# Editing a helical minibinder against a GIY-YIG domain-containing protein

The target is a GIY-YIG domain-containing protein from Bacillota, possibly a single domain of it: MHMKPIRLKNLYETHCKDIPHEPGVYFVMASAHMEISFFAAPGNTGATGYDVKVLEKKYACCGNKNLLYIGKAAGKRGLRQRILQYMKYGWQEGVNHKGGRAIWQIAGAENLLLTWEVCQNAAAREHQLLAEFKNQNGTYPLANWRG

The starting design is a 63-residue minibinder: MKKEIRDVEDELLFAQWMFRVALRLRSRMSSSDSNLSETERKIRKFSRKVKRLQKKLKRLLSQ

Predicted starting complex, target first:
């Protein structure tokens, strides 16, 4: 299990070479001292962006300002392929990762951090983690809209 | 130096969150829960990781 976070820019540039092809969940985080602000324009033209005031309110109301998104890779191609799709979405080279897309409205999103947890039942694990996050923090992570 | 401190702080924040999650999940599990053993392993793993990172951070800040 890899626990040391990696910058999104590095994941994009290395084509996620260090991420396993295993099923699991992944986490997008802000650095401890990063200031979060939002662009109105969507990070990818493949989907409509979120209203900045909605993002600001959700972020302000969340008890955990650092964990911004929890995603899953339940398919047979695993974490590497799913996270690579996410990076390609954020760098506007694909349209196949609409989940968590609010991340790409964050100023300096390329400097956000990602880590992952390998697990067999990624869907159940994601659900469990999202439920616990909401219980602890009052709402889902910024870029998660449902459990 | 400052970058190394920030990297440790970021890793510590995540490890602390995972530790708290594991503890809360454990508190709701019955002794027959199929995830009990895995959750207890995660509690021990993240407890040790938090301690290591806290020690490393203290050392870096003393320099």
């Amino acid at each position: 299990m890899h626990m040391k976070p990696i910058r999104l820019k590095n994941l994009y540039e290395t084509h996620c070479k260090d991420i396993p092809h295993e099923p699991g969940v992944y986490f997008v985080m802000a650095s401890a001292h990063m200031e979060i602000s939002f662009f109105a324009a969507p990070g990818n033209t493949g989907a409509t962006g979120y209203d900045v005031k909605v993002l600001e309110k959700k972020y302000a109301c969340c008890g955990n300002k650092n964990l911004l998104y929890i995603g899953k890779a339940a398919g047979k191609r695993g974490l590497r392929q799913r996270i690579l799709q996410y990076m390609k979405y954020g760098w506007q080279e694909g349209v196949n990762h609409k989940g968590g897309r609010a991340i790409w409205q964050i100023a300096g999103a390329e400097n956000l951090l990602l880590t992952w947890e390998v697990c067999q039942n990624a869907a159940a694990r994601e659900h469990q983690l999202l439920a616990e996050f909401k219980n602890q923090n009052g709402t889902y992570p910024l870029a998660n809209w449902r459990g | 130096m400052k970058k190394e401190i920030r990297d440790v702080e970021d890793e510590l924040l995540f490890a602390q969150w995972m530790f708290r999650v594991a503890l809360r999940l454990r508190s709701r599990m019955s002794s027959s829960d199929s995830n009990l053993s895995e959750t207890e392993r995660k509690i021990r793993k993240f407890s040790r990781k938090v301690k290591r990172l806290q020690k490393k951070l203290k050392r870096l800040l003393s320099q």

The target site combines a hydrophobic patch (F27, M29, L67, L113, L129, F133) with the N-terminal residues, a loop carrying S31, A32 and H33, and a helix presenting R125, Q128, E132 and Q136. The binder's first helix makes most of the contacts, while its second reaches the target's E117. All structures and binding effects described here are computed predictions, not experimental measurements.

## R6L, F14L and F46H

The mutant R6L/F14L/F46H comes out behind the starting design in the prediction. Binder F14 rests against target F27, M29 and T115, whereas leucine reaches only M1 and M29. L6 still meets target H33, and H46 loses a marginal contact with M1. Poorer filling of the hydrophobic patch is a plausible cause, although F14L is not tested alone.

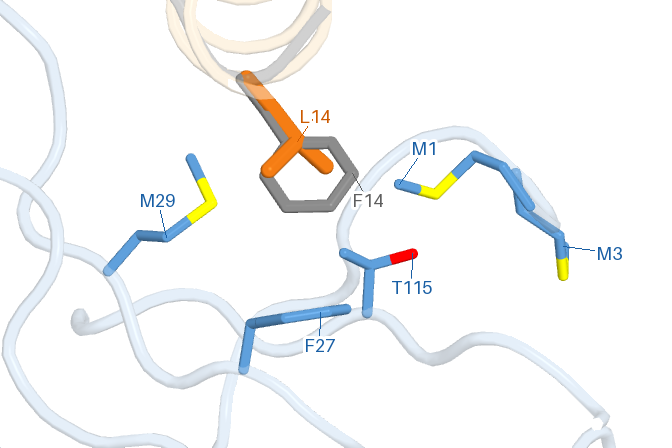
F14L near target F27, M29 and T115, with the old side chain gray, the new one orange and target residues blue. The close-ups each come from a single predicted structure, whose polar contacts are dashed; the description keeps to bonds found in a majority of the models.

## E11Q and M18L

Predicted binding is much weaker with E11Q and M18L. Binder Q11 only grazes target P5, where glutamate sat closely, and L18 loses methionine's faint contacts with target F27, E117 and R125. Binder L13 also leaves target N66. These small changes do not readily explain so large a loss.

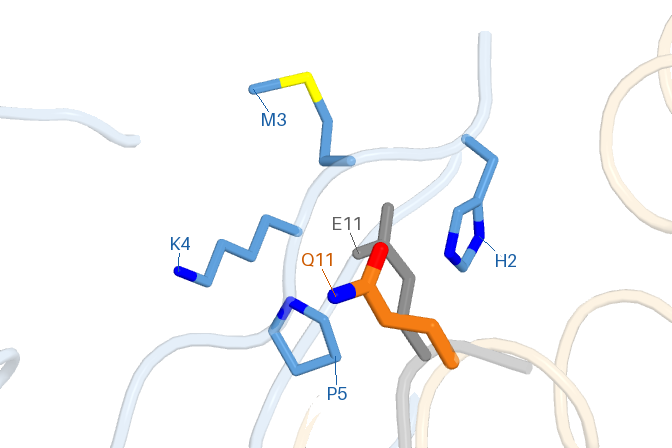
E11Q beside target H2, M3, K4 and P5.

## V21T and K45M

Together, V21T and K45M are predicted to strengthen binding. Threonine is about the size of valine and keeps its contact with target E132, but its hydroxyl adds a hydrogen bond to Q136. Binder position 45 merely shifts from brushing target M1 to brushing H2. The new bond is thus the likelier explanation, and both edits enter the running best.

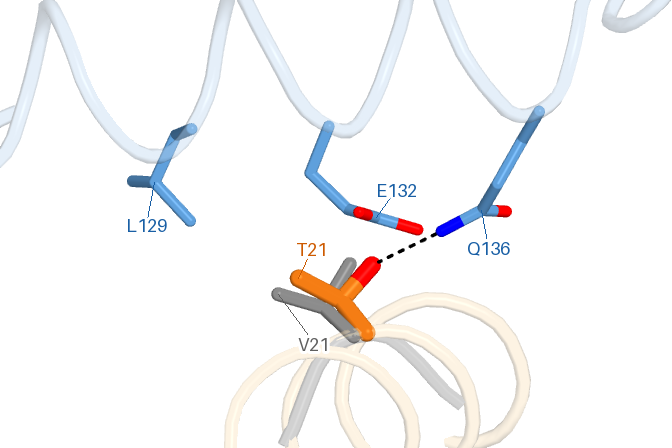
V21T among target L129, E132 and Q136.

## E9Q and L25K

Combining E9Q with L25K leaves the mutant far behind in the prediction, and the binder can no longer be placed reliably. In the running best, E9 hydrogen-bonds to target H33 and L25 lies against target Q128. Removing the first residue's charge or adding one to the second could be responsible.

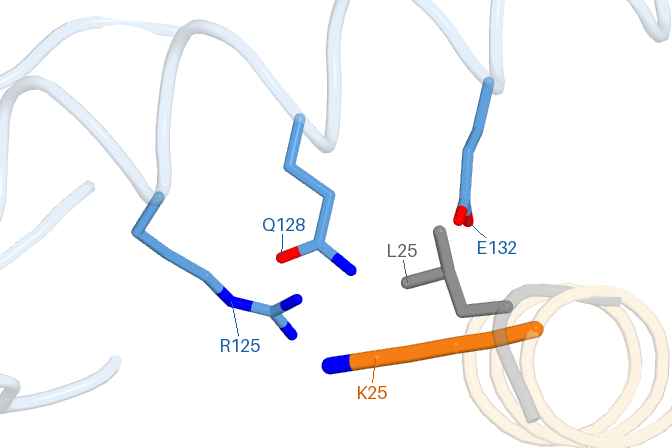
L25K near target R125, Q128 and E132.

## R6Y and K42E

R6Y with K42E leaves predicted binding about unchanged, so neither is retained. Binder Y6 contacts target H33, as arginine did. Position 42 sits between opposite target charges: lysine pairs with E117 while lying near R125, and glutamate pairs with R125 while lying near E117. Attraction and repulsion may simply trade places.

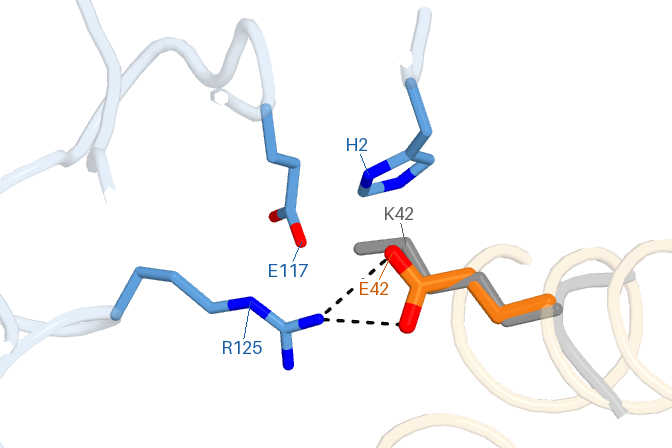
K42E with target H2, E117 and R125.

## D10Q, W17N and R24N

The edits D10Q, W17N and R24N are predicted to weaken binding greatly, and the binder's placement becomes uncertain. Binder D10 had hydrogen-bonded to target S31 and the A32 backbone, W17 had covered F27, L67 and F133, and R24 had formed a salt bridge with E132. Small, polar asparagine seems ill suited to the hydrophobic patch, but the edits cannot be separated.

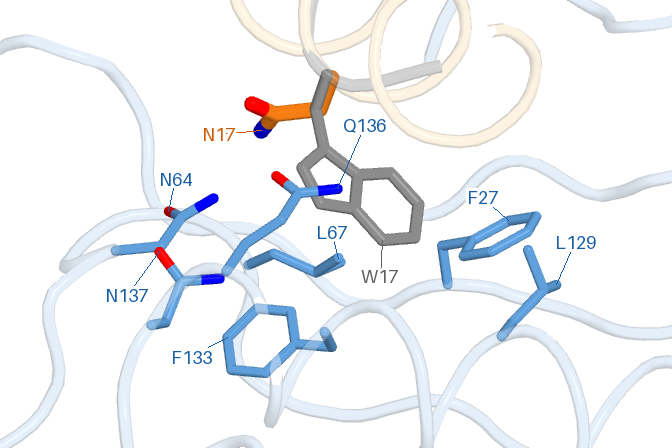
W17N near target F27, L67, L129 and F133, with the mutant laid onto the earlier design's pose.

## L25A and K49Y

With L25A and K49Y, predicted binding is far weaker. Alanine at binder position 25 scarcely reaches target Q128 and E132, and T21 loses its hydrogen bond to target Q136. New contacts from binder Y49, M45 and M18, to target M3, M1 and F27 respectively, do not compensate. Position 25 may need more bulk to seat this end of the helix.

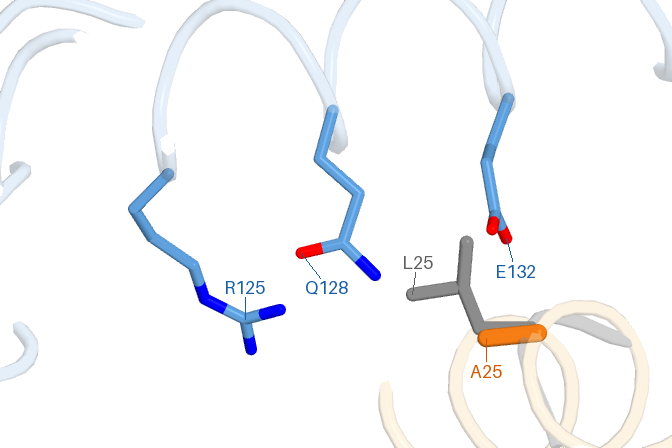
L25A beside target R125, Q128 and E132.

## E11D and K42M

The E11D/K42M mutant comes out behind in the prediction. The shorter D11 keeps target P5 but loses K4, and neutral M42 can pair with neither target E117 nor R125. Binder E38 gains contacts with target C119 and Q120, while L13 leaves target A32. Either the lost reach or the lost salt bridge could account for the decline.

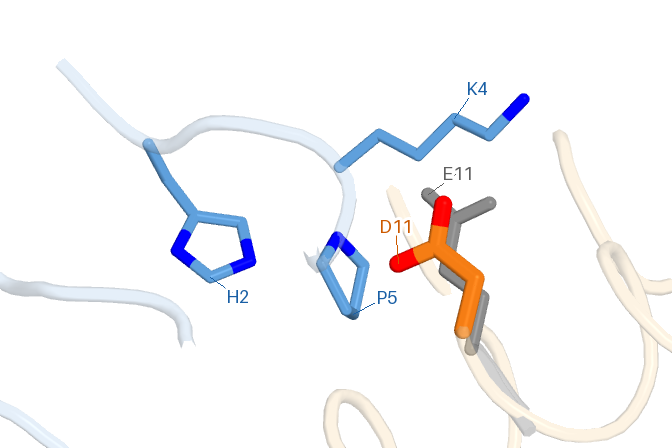
E11D beside target H2, K4 and P5.

## E9K, R28I and K42M

E9K, R28I and K42M together are predicted to weaken binding sharply. Each removes a polar interaction: binder K9 lacks the hydrogen bond to target H33, I28 the salt bridge to E132, and M42 the salt bridge to E117. Since the penalty exceeds that of the earlier K42M mutant, position 9 or 28 probably contributes.

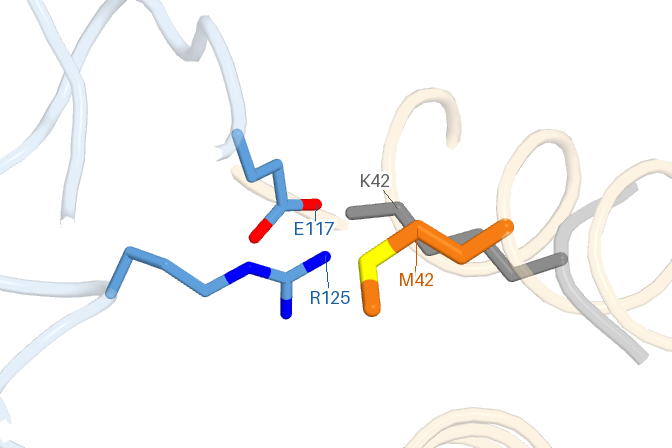
K42M near target E117 and R125.

## W17F, R24G and K42R

Predicted binding is stronger with W17F, R24G and K42R. Binder F17 covers target F27, L67 and F133, as tryptophan did, but cannot hydrogen-bond to Q136. G24 gives up the salt bridge to target E132 and the hydrogen bond to N135. R42 keeps the bridge to target E117 and now also lies against R125, despite their like charges.

Elsewhere, binder L13 and M18 gain contacts with target M29 and F27, and the R20 backbone replaces T21 as a hydrogen-bond partner of target Q136. Smaller side chains may let the helix settle more snugly, though no single edit can be credited. All three join the running best.

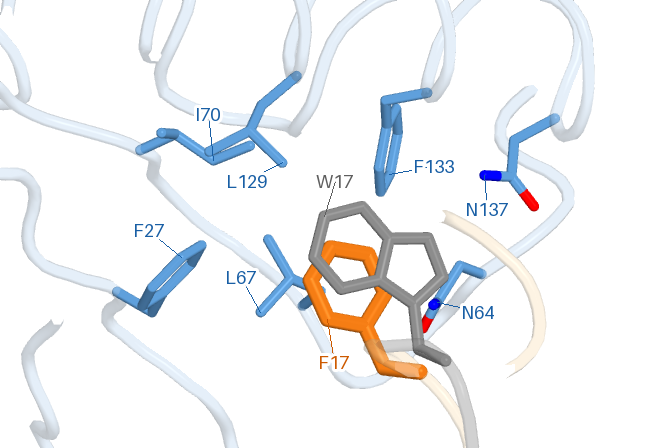
W17F among target F27, L67, I70, L129 and F133.

## R20K and L25I

The R20K/L25I mutant is about level with the running best in the prediction and is not adopted. Binder position 20 bonds to target Q136 through its backbone, which lysine preserves. Isoleucine matches leucine's bulk and still contacts target Q128 and E132.

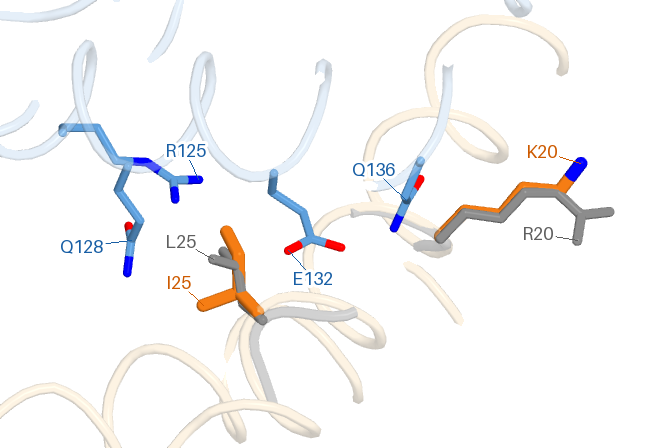
L25I and R20K with target R125, Q128, E132 and Q136.

## R6L and D10L

Introducing R6L and D10L is predicted to weaken binding. Binder L10 touches target M29 and L113 but cannot make aspartate's hydrogen bonds to S31 and the A32 backbone. L6 gains a contact with target H33, while binder L13 and F17 lose target M29 and F27. The loop appears to favor a hydrogen-bond acceptor, although R6L may share the cost.

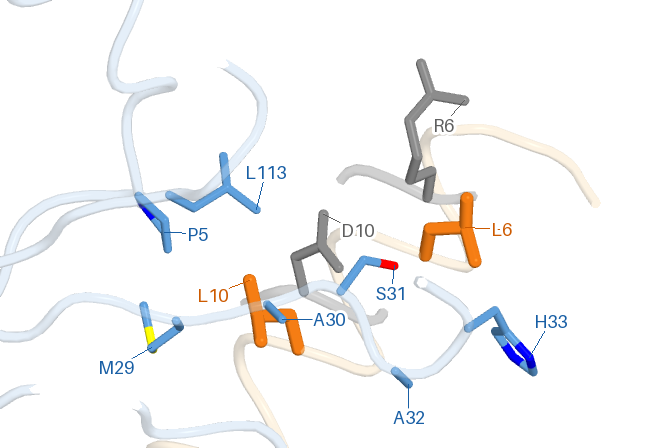
D10L and R6L near target M29, S31, A32, H33 and L113.

## R28K and F46H

R28K and F46H make little difference to predicted binding, and the running best stands. Binder K28 preserves the salt bridge to target E132 without arginine's contact with N135, suggesting that charge matters more than shape here. H46 loses target M1 but keeps M3.

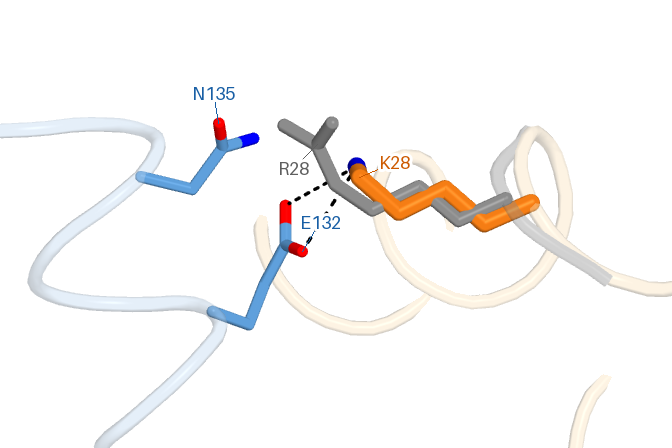
R28K beside target E132 and N135.

## R20K and F46H

Pairing R20K with F46H also leaves predicted binding much the same. Binder K20 retains the backbone bond to target Q136, whereas H46 now has no lasting contact with the target. Phenylalanine's contacts with target M1 and M3 therefore look dispensable, which points away from F46H as the cause of the first mutant's decline.

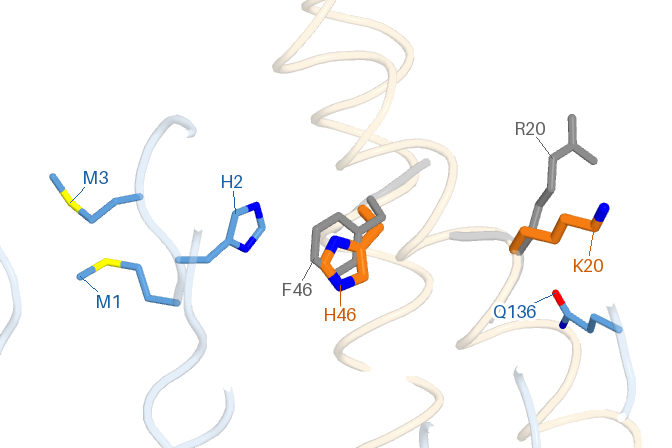
F46H and R20K with target M1, H2, M3 and Q136.

## E9R, D10N and F46L

The mutant carrying E9R, D10N and F46L falls far behind in the prediction, with no dependable binding position. It replaces both binder acids that hydrogen-bond to the target loop at S31, A32 and H33. Because position 46 tolerates histidine, those acids are likelier causes than F46L.

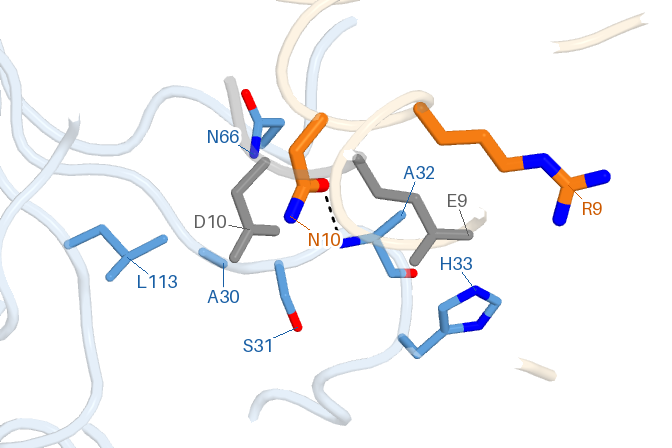
D10N and E9R near target S31, A32, H33, N66 and L113.

## D7E, L25I and K49R

Predicted binding holds roughly steady with D7E, L25I and K49R, and none is kept. Binder E7 just reaches target K4, I25 maintains the contacts with Q128 and E132, and R49 meets M3 as lysine did. Each edit preserves the chemistry of its position.

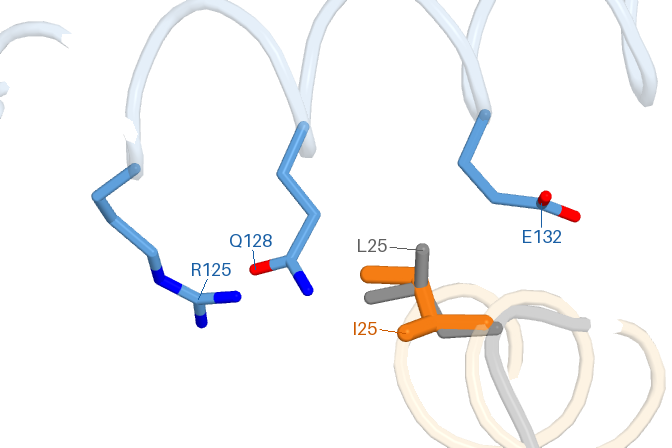
L25I beside target R125, Q128 and E132.

## R20K and S37A

R20K with S37A brings no appreciable change in the prediction. Binder K20 again makes the backbone bond to target Q136, and neither serine nor alanine at position 37 engages the target consistently.

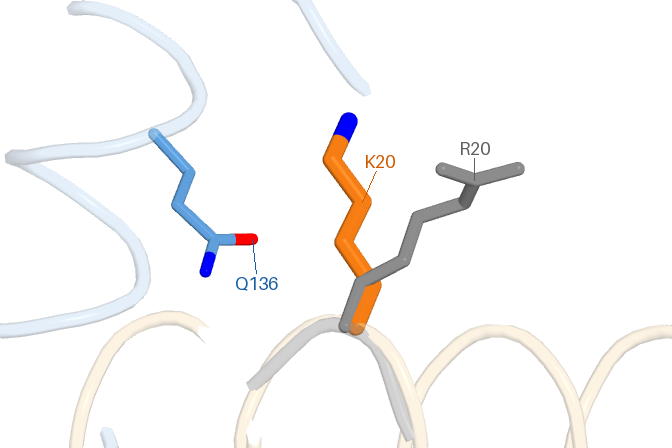
R20K beside target Q136.

## E11D, L13P and M29T

With E11D, L13P and M29T, predicted binding is much weaker. Binder P13 keeps target N66 but loses target M29 and A32, and proline probably distorts the helix. Consistent with that, binder F17 leaves target F27 and R20 loses its bond to Q136. Binder D11 remains marginal near target M3 and P5, and binder T29 loses a faint contact with Q128.

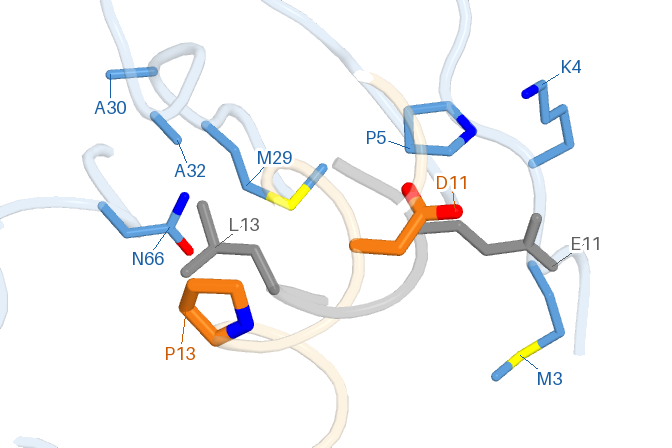
L13P and E11D near target M3, P5, M29, A32 and N66.

## The final design

The best design overall carries W17F, V21T, R24G, K42R and K45M. It comes out ahead of the starting design in the prediction, and its interface is modelled with confidence.

Its sequence is: MKKEIRDVEDELLFAQFMFRTALGLRSRMSSSDSNLSETERRIRMFSRKVKRLQKKLKRLLSQ

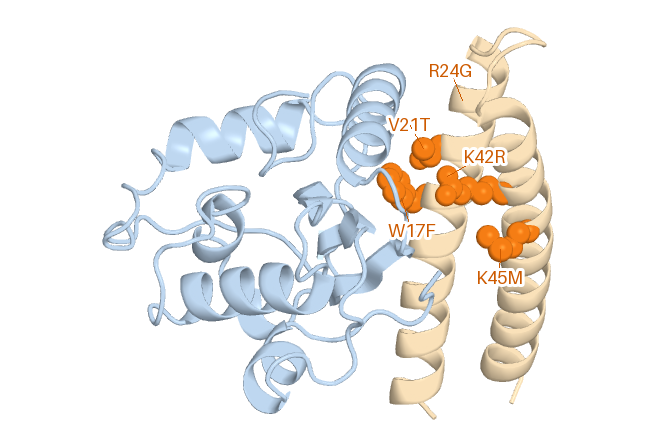
The final complex, with the target pale blue, the binder pale orange and side chains that differ from the start as orange spheres.

## What the target wants from a binder

The predictions favor an unbroken helix with a hydrophobic center. Binder F14 and F17, flanked by L13 and M18, cover the target patch around F27, M29, L67 and F133. At one end, acidic E9 and D10 hydrogen-bond to the target's S31–H33 loop. At the other, leucine or isoleucine at binder position 25 meets target Q128 and E132, and arginine or lysine at 28 pairs with E132.

Threonine at binder position 21 and glycine at 24 accompany predicted gains, so a salt bridge from 24 appears unnecessary. Position 42 seems to suit a charged residue between target E117 and R125, with arginine in the best design. Binder positions 7, 20, 37 and 46 tolerate some variation.

Because edits came in groups, the cautions remain inferences. The predictions disfavor replacing the binder's acids at 9, 10 or 11, introducing proline at 13, losing the aromatic rings at 14 or 17, shrinking or charging 25, and removing the charge at 28 or 42.